# Substitutions in a minibinder against a transthyretin-like protein

The target was a transthyretin-like family-containing protein from Caenorhabditis angaria.

Target sequence: MIFPIFSIFLLISLTSSTEIYIQGSMKCNLNSEFRAKIDLIEEDATYLSSDLIKSKFLGTKSSGVSHNFSIKGTFDGGDGVLDNEYEPVLIIHHNCMDNPDGFGNVYRRFKTVPIWTPSANFTGLSFKLDNRLDENLPQ

Starting binder sequence: QSDKYIEVTIYFKDLKDTDGDPDEAVERRLRFPLSASRSEIRRAVEEEERRLEEEYGADDFLVLWRER

The predicted pose of the binder on its target:
Amino acid sequence: MIFPIFSIFLLISLTSSTEIYIQGSMKCNLNSEFRAKIDLIEEDATYLSSDLIKSKFLGTKSSGVSHNFSIKGTFDGGDGVLDNEYEPVLIIHHNCMDNPDGFGNVYRRFKTVPIWTPSANFTGLSFKLDNRLDENLPQ
Amino acid sequence: QSDKYIEVTIYFKDLKDTDGDPDEAVERRLRFPLSASRSEIRRAVEEEERRLEEEYGADDFLVLWRER
Repeated sequence: MIFPIFSIFLLISLTSSTEIYIQGSMKCNLNSEFRAKIDLIEEDATYLSSDLIKSKFLGTKSSGVSHNFSIKGTFDGGDGVLDNEYEPVLIIHHNCMDNPDGFGNVYRRFKTVPIWTPSANFTGLSFKLDNRLDENLPQ
Repeated sequence: QSDKYIEVTIYFKDLKDTDGDPDEAVERRLRFPLSASRSEIRRAVEEEERRLEEEYGADDFLVLWRER
């Protein structure tokens, strides 16, 4: 008669991963040709380490000023989830700079997601890249 | 560990790999002494890009430079 209760708790503990989906747009007003590398990163809540989950390359040769992107990855924490929450981070490395040899980055931290969440979506983002160089993450 | 250097990272897509995510970024890293000129670095990067075109079919590149 007690066994069904333990089975329910065991089933909850079998959920081991969260799918994170991020969608938005980025634009470069400096020129119509730019490149970007979009990184989906799981940061440790203590900021001691980070894991690269997925990385995408975006090149554009169109005259359009705004270009859509999406990136999706599975967060499972590996050995490093200390607070039962995932901290999703997006880093966009880009060359949308006045200096033709220059480079920049955009750093965006999202609201933490409990590890038992099946999926979380962060949509409707908009990034202006022009000469943007946010602080670098710890190596 | 005391020596600094210039690290150049080249990001591209592997266009010959049909089994994976076609937009996945792949990287190649190059290291240069701090004394290297910008033109030397640019020339070496262009040569590496040609090798990446041959090896991966890559046709577009993002090049980032960082002192380490």

All structures and binding effects described here came from computational prediction, not from laboratory experiments.

## Lys13 to Met, Asp21 to Trp

With methionine in place of the binder's Lys13 and tryptophan in place of Asp21, the design underperformed the starting sequence in silico. Lys13 had rested against target Phe57, while Asp21 had grazed target Lys54 and Lys56. The new complex could not be modelled reliably, leaving the cause unclear.

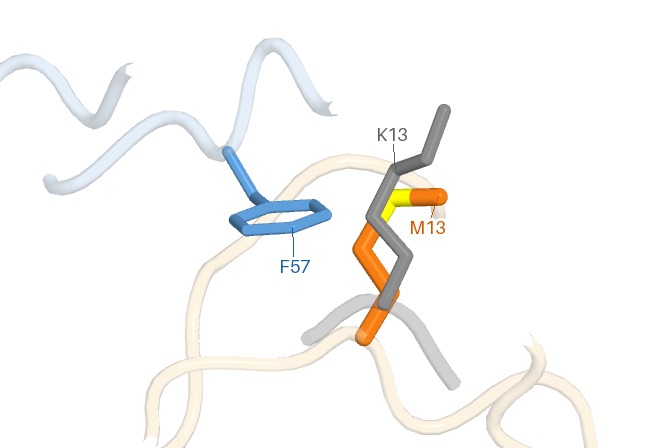
Methionine in place of Lys13 near target Phe57, with the old side chain gray, the new one orange and target residues blue. Here and below, any dashes link polar atoms that lie close in one sampled model; some don't hold up in repeat predictions, and the text doesn't count them.

## Tyr11 to Trp, Ala25 to Lys

Tryptophan in place of Tyr11, with lysine in place of Ala25, was predicted to be deleterious. Both original residues had touched target Lys37 and Phe57, and Ala25, in a loop, had also made a backbone hydrogen bond with target Ser55. No dependable pose emerged, perhaps because larger side chains crowded this patch.

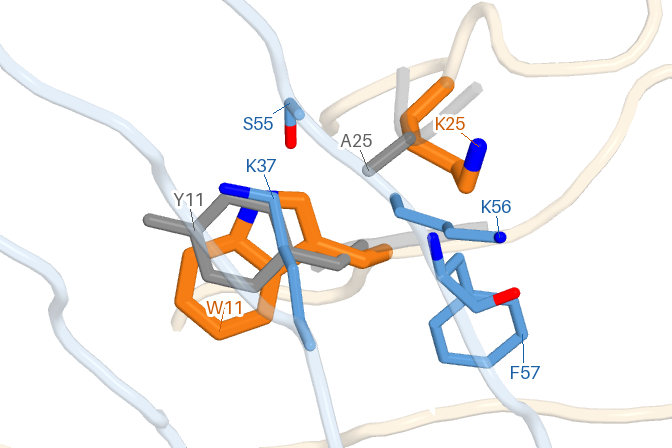
Trp11 and Lys25 with target Lys37, Ser55, Lys56 and Phe57.

## Glu24 to Arg, Arg66 to Ile

Predicted binding was weaker with arginine in place of Glu24 and isoleucine in place of Arg66. Glu24 had brushed target Ser55 and Lys56, and Arg66 had lain against target Gln139. The binder adopted a different pose, in which Arg24 found no stable partner and Ile66 only skimmed target Arg35 and Phe103.

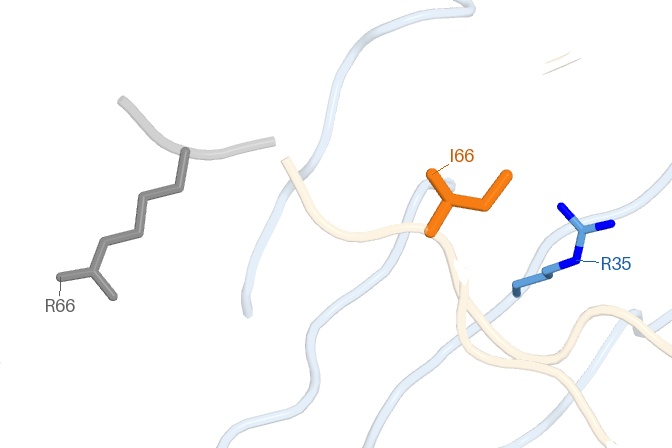
Isoleucine in place of Arg66 near target Arg35, with the old binder superimposed on the new pose.

## Asp60 to Tyr, Phe61 to Glu

Tyrosine in place of Asp60 and glutamate in place of Phe61 had a negative predicted effect. Asp60 had formed a salt bridge with target Arg35, which neutral tyrosine cannot reproduce. That loss may have mattered, although the new pose was too uncertain to interpret.

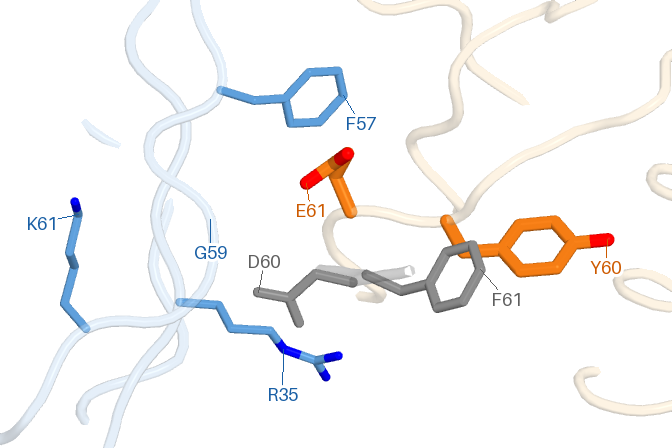
Tyr60 and Glu61 with target Arg35, Phe57, Gly59 and Lys61.

## Tyr11 to Pro, Phe61 to Tyr

Proline in place of Tyr11, together with tyrosine in place of Phe61, was predicted to be strongly deleterious. No credible binding mode remained. Proline lacks a backbone amide hydrogen and may have disrupted the binder's first strand, while Phe61 had been only marginally in contact.

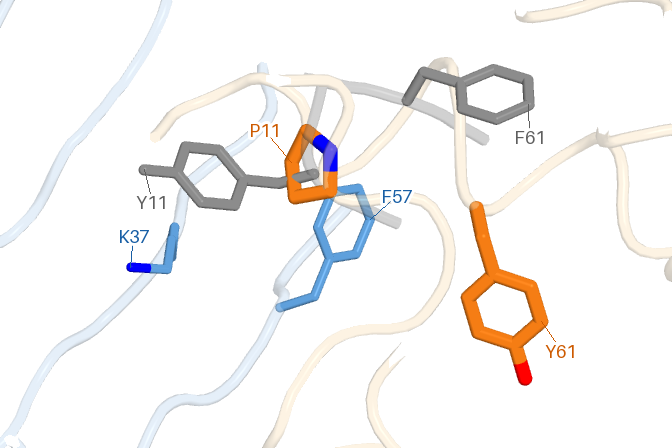
Pro11 and Tyr61 with target Lys37 and Phe57, the variant superimposed on the earlier pose.

## Phe12 to Leu, Leu62 to Phe

The design with leucine in place of Phe12 and phenylalanine in place of Leu62 underperformed greatly in silico. Phe12 had hardly reached the target, but Leu62, on the third strand, had nestled among target Arg35, Ala36, Lys37, His93, His94 and Asn95. A rigid ring might have fitted poorly there, though no trustworthy pose was available to check.

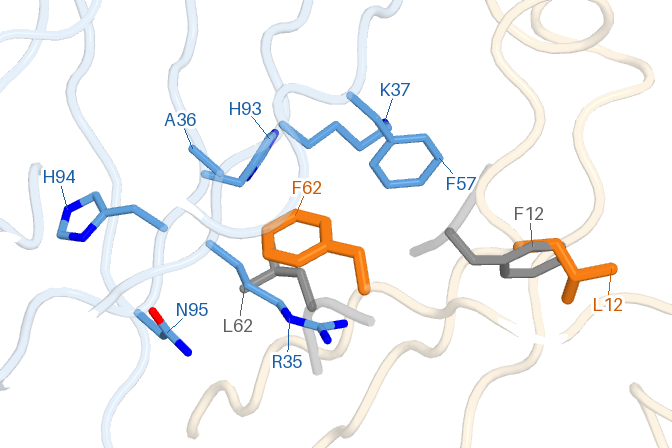
Leu12 and Phe62 with target Arg35 to Lys37, Phe57 and His93 to Asn95.

## Phe12 to Tyr, Ala25 to Asn

Predicted binding was much weaker with tyrosine in place of Phe12 and asparagine in place of Ala25. The binder's placement became uncertain. Asparagine may have been too large where alanine had approached the target backbone, or the added hydroxyl may have disturbed the binder's own packing.

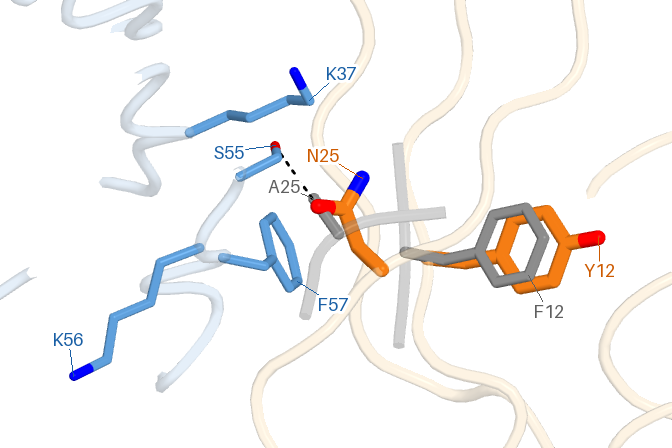
Tyr12 and Asn25 with target Lys37, Ser55, Lys56 and Phe57.

## Tyr11 to Ala, Trp65 to Met

With alanine in place of Tyr11 and methionine in place of Trp65, the design far outperformed the starting sequence in silico and became the working design. Ala11 still touched target Lys37 and Phe57, and Met65 settled against target Phe103, which tryptophan had scarcely reached. The binder's Glu27 gained packing and a salt bridge with Lys37. Removing the tyrosine ring plausibly made room for that pairing, but either substitution could have driven the gain.

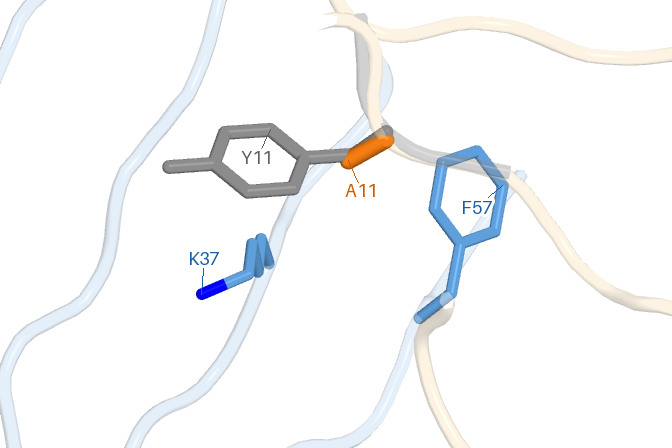
Alanine in place of Tyr11 beside target Lys37 and Phe57.

## Asp23 to Ala, Ala25 to Leu

Against the new working design, alanine in place of Asp23 and leucine in place of Ala25 had a strongly negative predicted effect. These loop residues had made backbone hydrogen bonds with target Phe57 and Ser55, respectively. Such bonds require close approach, which leucine may have obstructed, but the model gave no reliable complex.

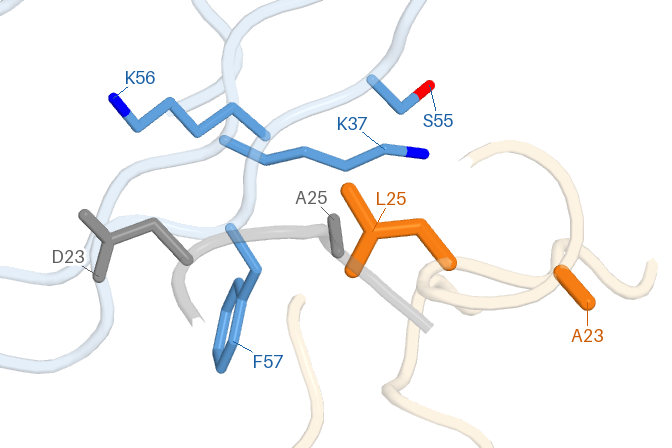
Ala23 and Leu25 with target Lys37, Ser55, Lys56 and Phe57.

## Ala11 to Phe, Asp60 to Glu

Phenylalanine in place of Ala11, with glutamate in place of Asp60, was predicted to be deleterious. Glu60 kept the salt bridge to target Arg35 and added hydrogen bonds to target Thr60. Phe11 touched the same residues as alanine had, but the binder's Glu27 lost target Lys37, suggesting that the ring interfered.

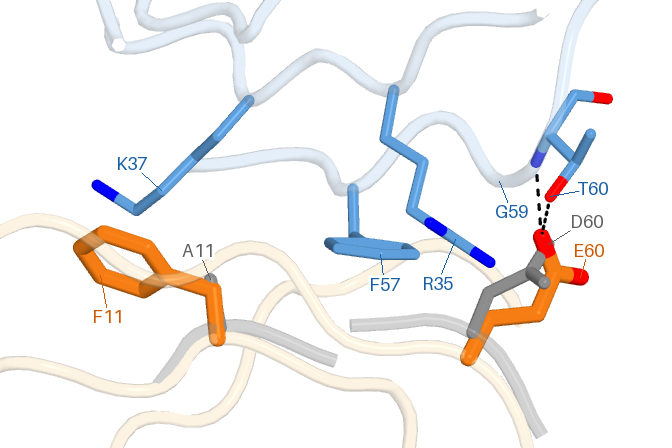
Phe11 and Glu60 with target Arg35, Lys37, Phe57, Gly59 and Thr60.

## Ala11 to Trp, Glu24 to Thr

Tryptophan in place of Ala11 and threonine in place of Glu24 gave weaker predicted binding. Trp11 additionally reached target Phe103, while position 24 stayed peripheral. The Glu27 salt bridge to target Lys37 again disappeared, as did the contact of binder Leu64 with target His93. Extra aromatic surface apparently did not compensate.

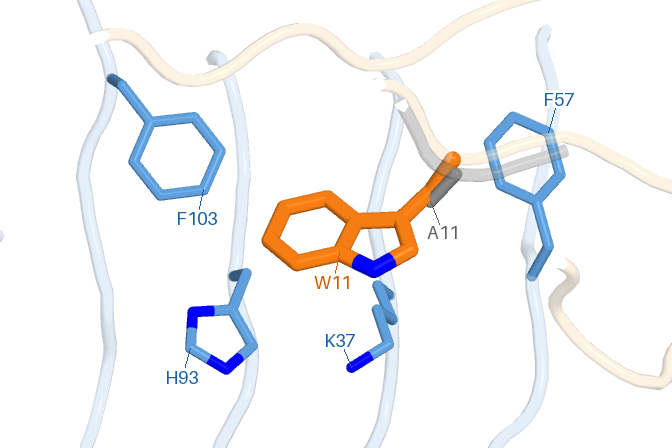
Tryptophan in place of Ala11 with target Lys37, Phe57, His93 and Phe103.

## Asp60 to Gly, Leu62 to Met

The predicted effect of glycine in place of Asp60 and methionine in place of Leu62 was strongly negative. Glycine gave up the salt bridge to target Arg35, and Met62 traded target Ala36 and Lys37 for Phe103. The binder's Glu27 also came near target Asp39, a probably repulsive meeting of like charges.

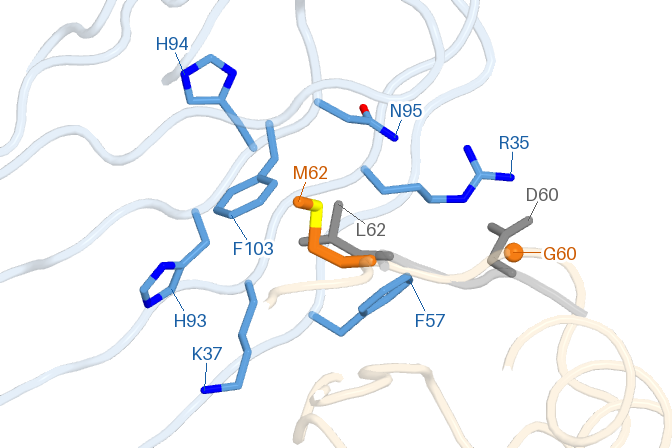
Gly60 and Met62 with target Arg35, Lys37, Phe57, His93 to Asn95 and Phe103.

## Asp60 to Leu, Phe61 to Asp

With leucine in place of Asp60 and aspartate in place of Phe61, the design underperformed by a wide margin in silico. Its pose was unresolved. Moving the acid one position along apparently did not replace the pairing with target Arg35, and losing phenylalanine may also have unsettled the loop.

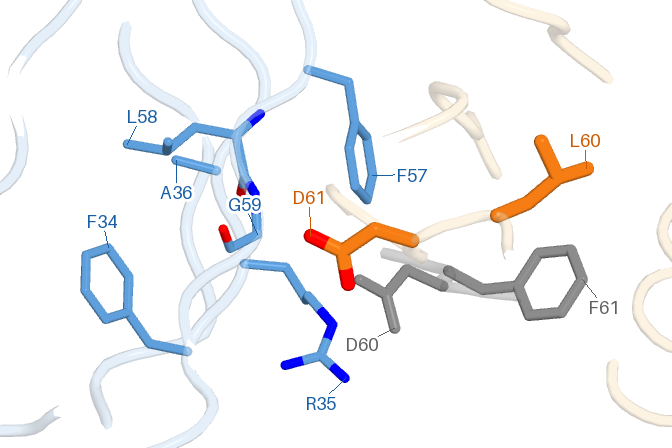
Leu60 and Asp61 near target Arg35, Ala36 and Phe57, the variant superimposed on the earlier pose.

## Thr9 to Ala, Thr18 to Lys

Alanine in place of Thr9 and lysine in place of Thr18 were predicted to be beneficial together, and both entered the working design. Neither position contacted the target consistently, before or after. Binder Leu62 gained target Phe57, while Glu27 lost its packing against target Lys37 but kept the salt bridge. These contacts did not clearly explain the gain.

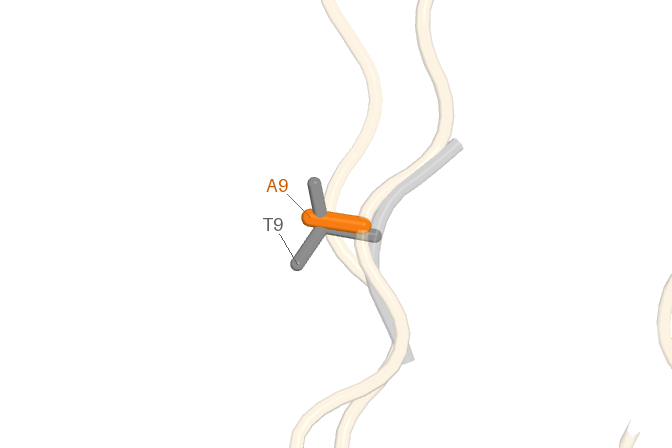
Alanine in place of Thr9, with no target residue near enough to draw.

## Ala11 to Met, Lys13 to Val

Predicted binding became much weaker with methionine in place of Ala11 and valine in place of Lys13. Val13 still met target Phe57, but Met11 touched only target Lys37. Binder Asp60 and Leu62 lost packing against target Arg35 and His94, respectively, suggesting that the disturbance spread.

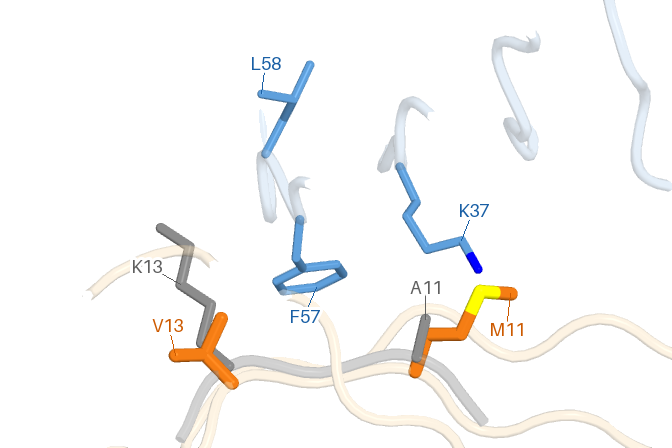
Met11 and Val13 with target Lys37, Phe57 and Leu58.

## Lys13 to Gln, Glu24 to Val

Glutamine in place of Lys13, with valine in place of Glu24, was predicted to be strongly deleterious. Gln13 retained target Phe57 and Val24 remained peripheral, yet binder Leu62 lost target Phe57 and His94. Removing an acid near target Lys54 and Lys56 might have contributed, but the contacts only partly explained the decline.

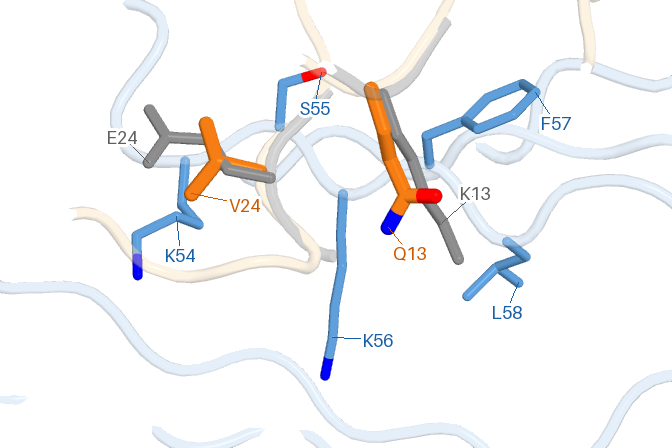
Gln13 and Val24 with target Lys54 to Leu58.

## Ala11 to Ser, Ala25 to Leu

Serine in place of Ala11 and leucine in place of Ala25 had a large negative predicted effect. Both alanines had lain against target Lys37 and Phe57. As with every earlier enlargement at position 25, no reliable pose resulted, which pointed toward crowding without excluding a cost from serine.

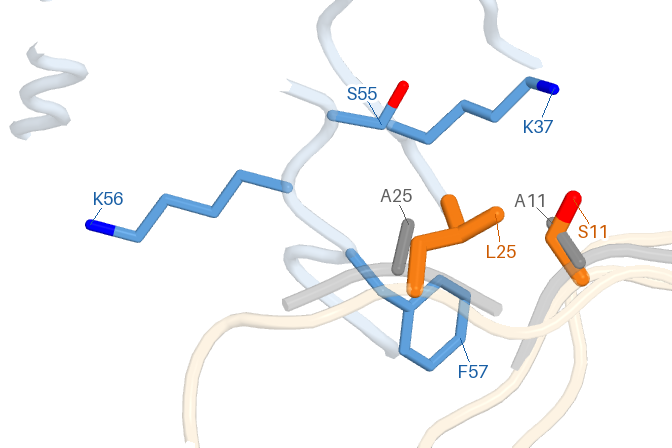
Ser11 and Leu25 with target Lys37, Ser55, Lys56 and Phe57.

## The final design and the target's preferences

The best design carried Ala9, Ala11, Lys18 and Met65. It far outperformed the starting sequence in silico, with a confidently predicted interface.

Final binder sequence: QSDKYIEVAIAFKDLKDKDGDPDEAVERRLRFPLSASRSEIRRAVEEEERRLEEEYGADDFLVLMRER

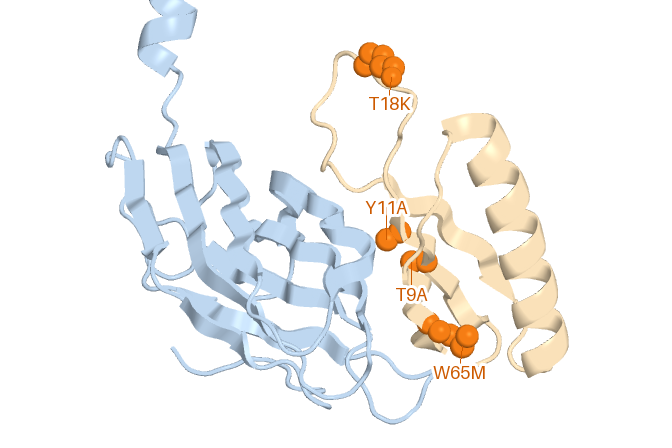
The final complex, with the target pale blue, the binder pale orange and side chains differing from the start as orange spheres.

Because substitutions came in pairs, preferences at single positions remained inferences. The predictions favored alanine at binder positions 11 and 25, against target Lys37 and Phe57, with Lys13 also resting on Phe57. The backbones of binder Asp23 and Ala25 anchored their loop to target Phe57 and Ser55. Leucine suited position 62, between the target's Arg35 and His93 segments, and Leu64 covered target His93 and Phe103.

Around this center, the favored design paired opposite charges: binder Asp21, Glu27, Asp60 and Arg38 met target Lys54, Lys37, Arg35 and Asp101, respectively. The predictions argued against enlarging position 25, placing rings or long side chains at 11, removing the acid at 60, or replacing Lys13, Glu24 or Leu62. Overall, they favored small side chains where the chains approached closely, surrounded by well-placed salt bridges.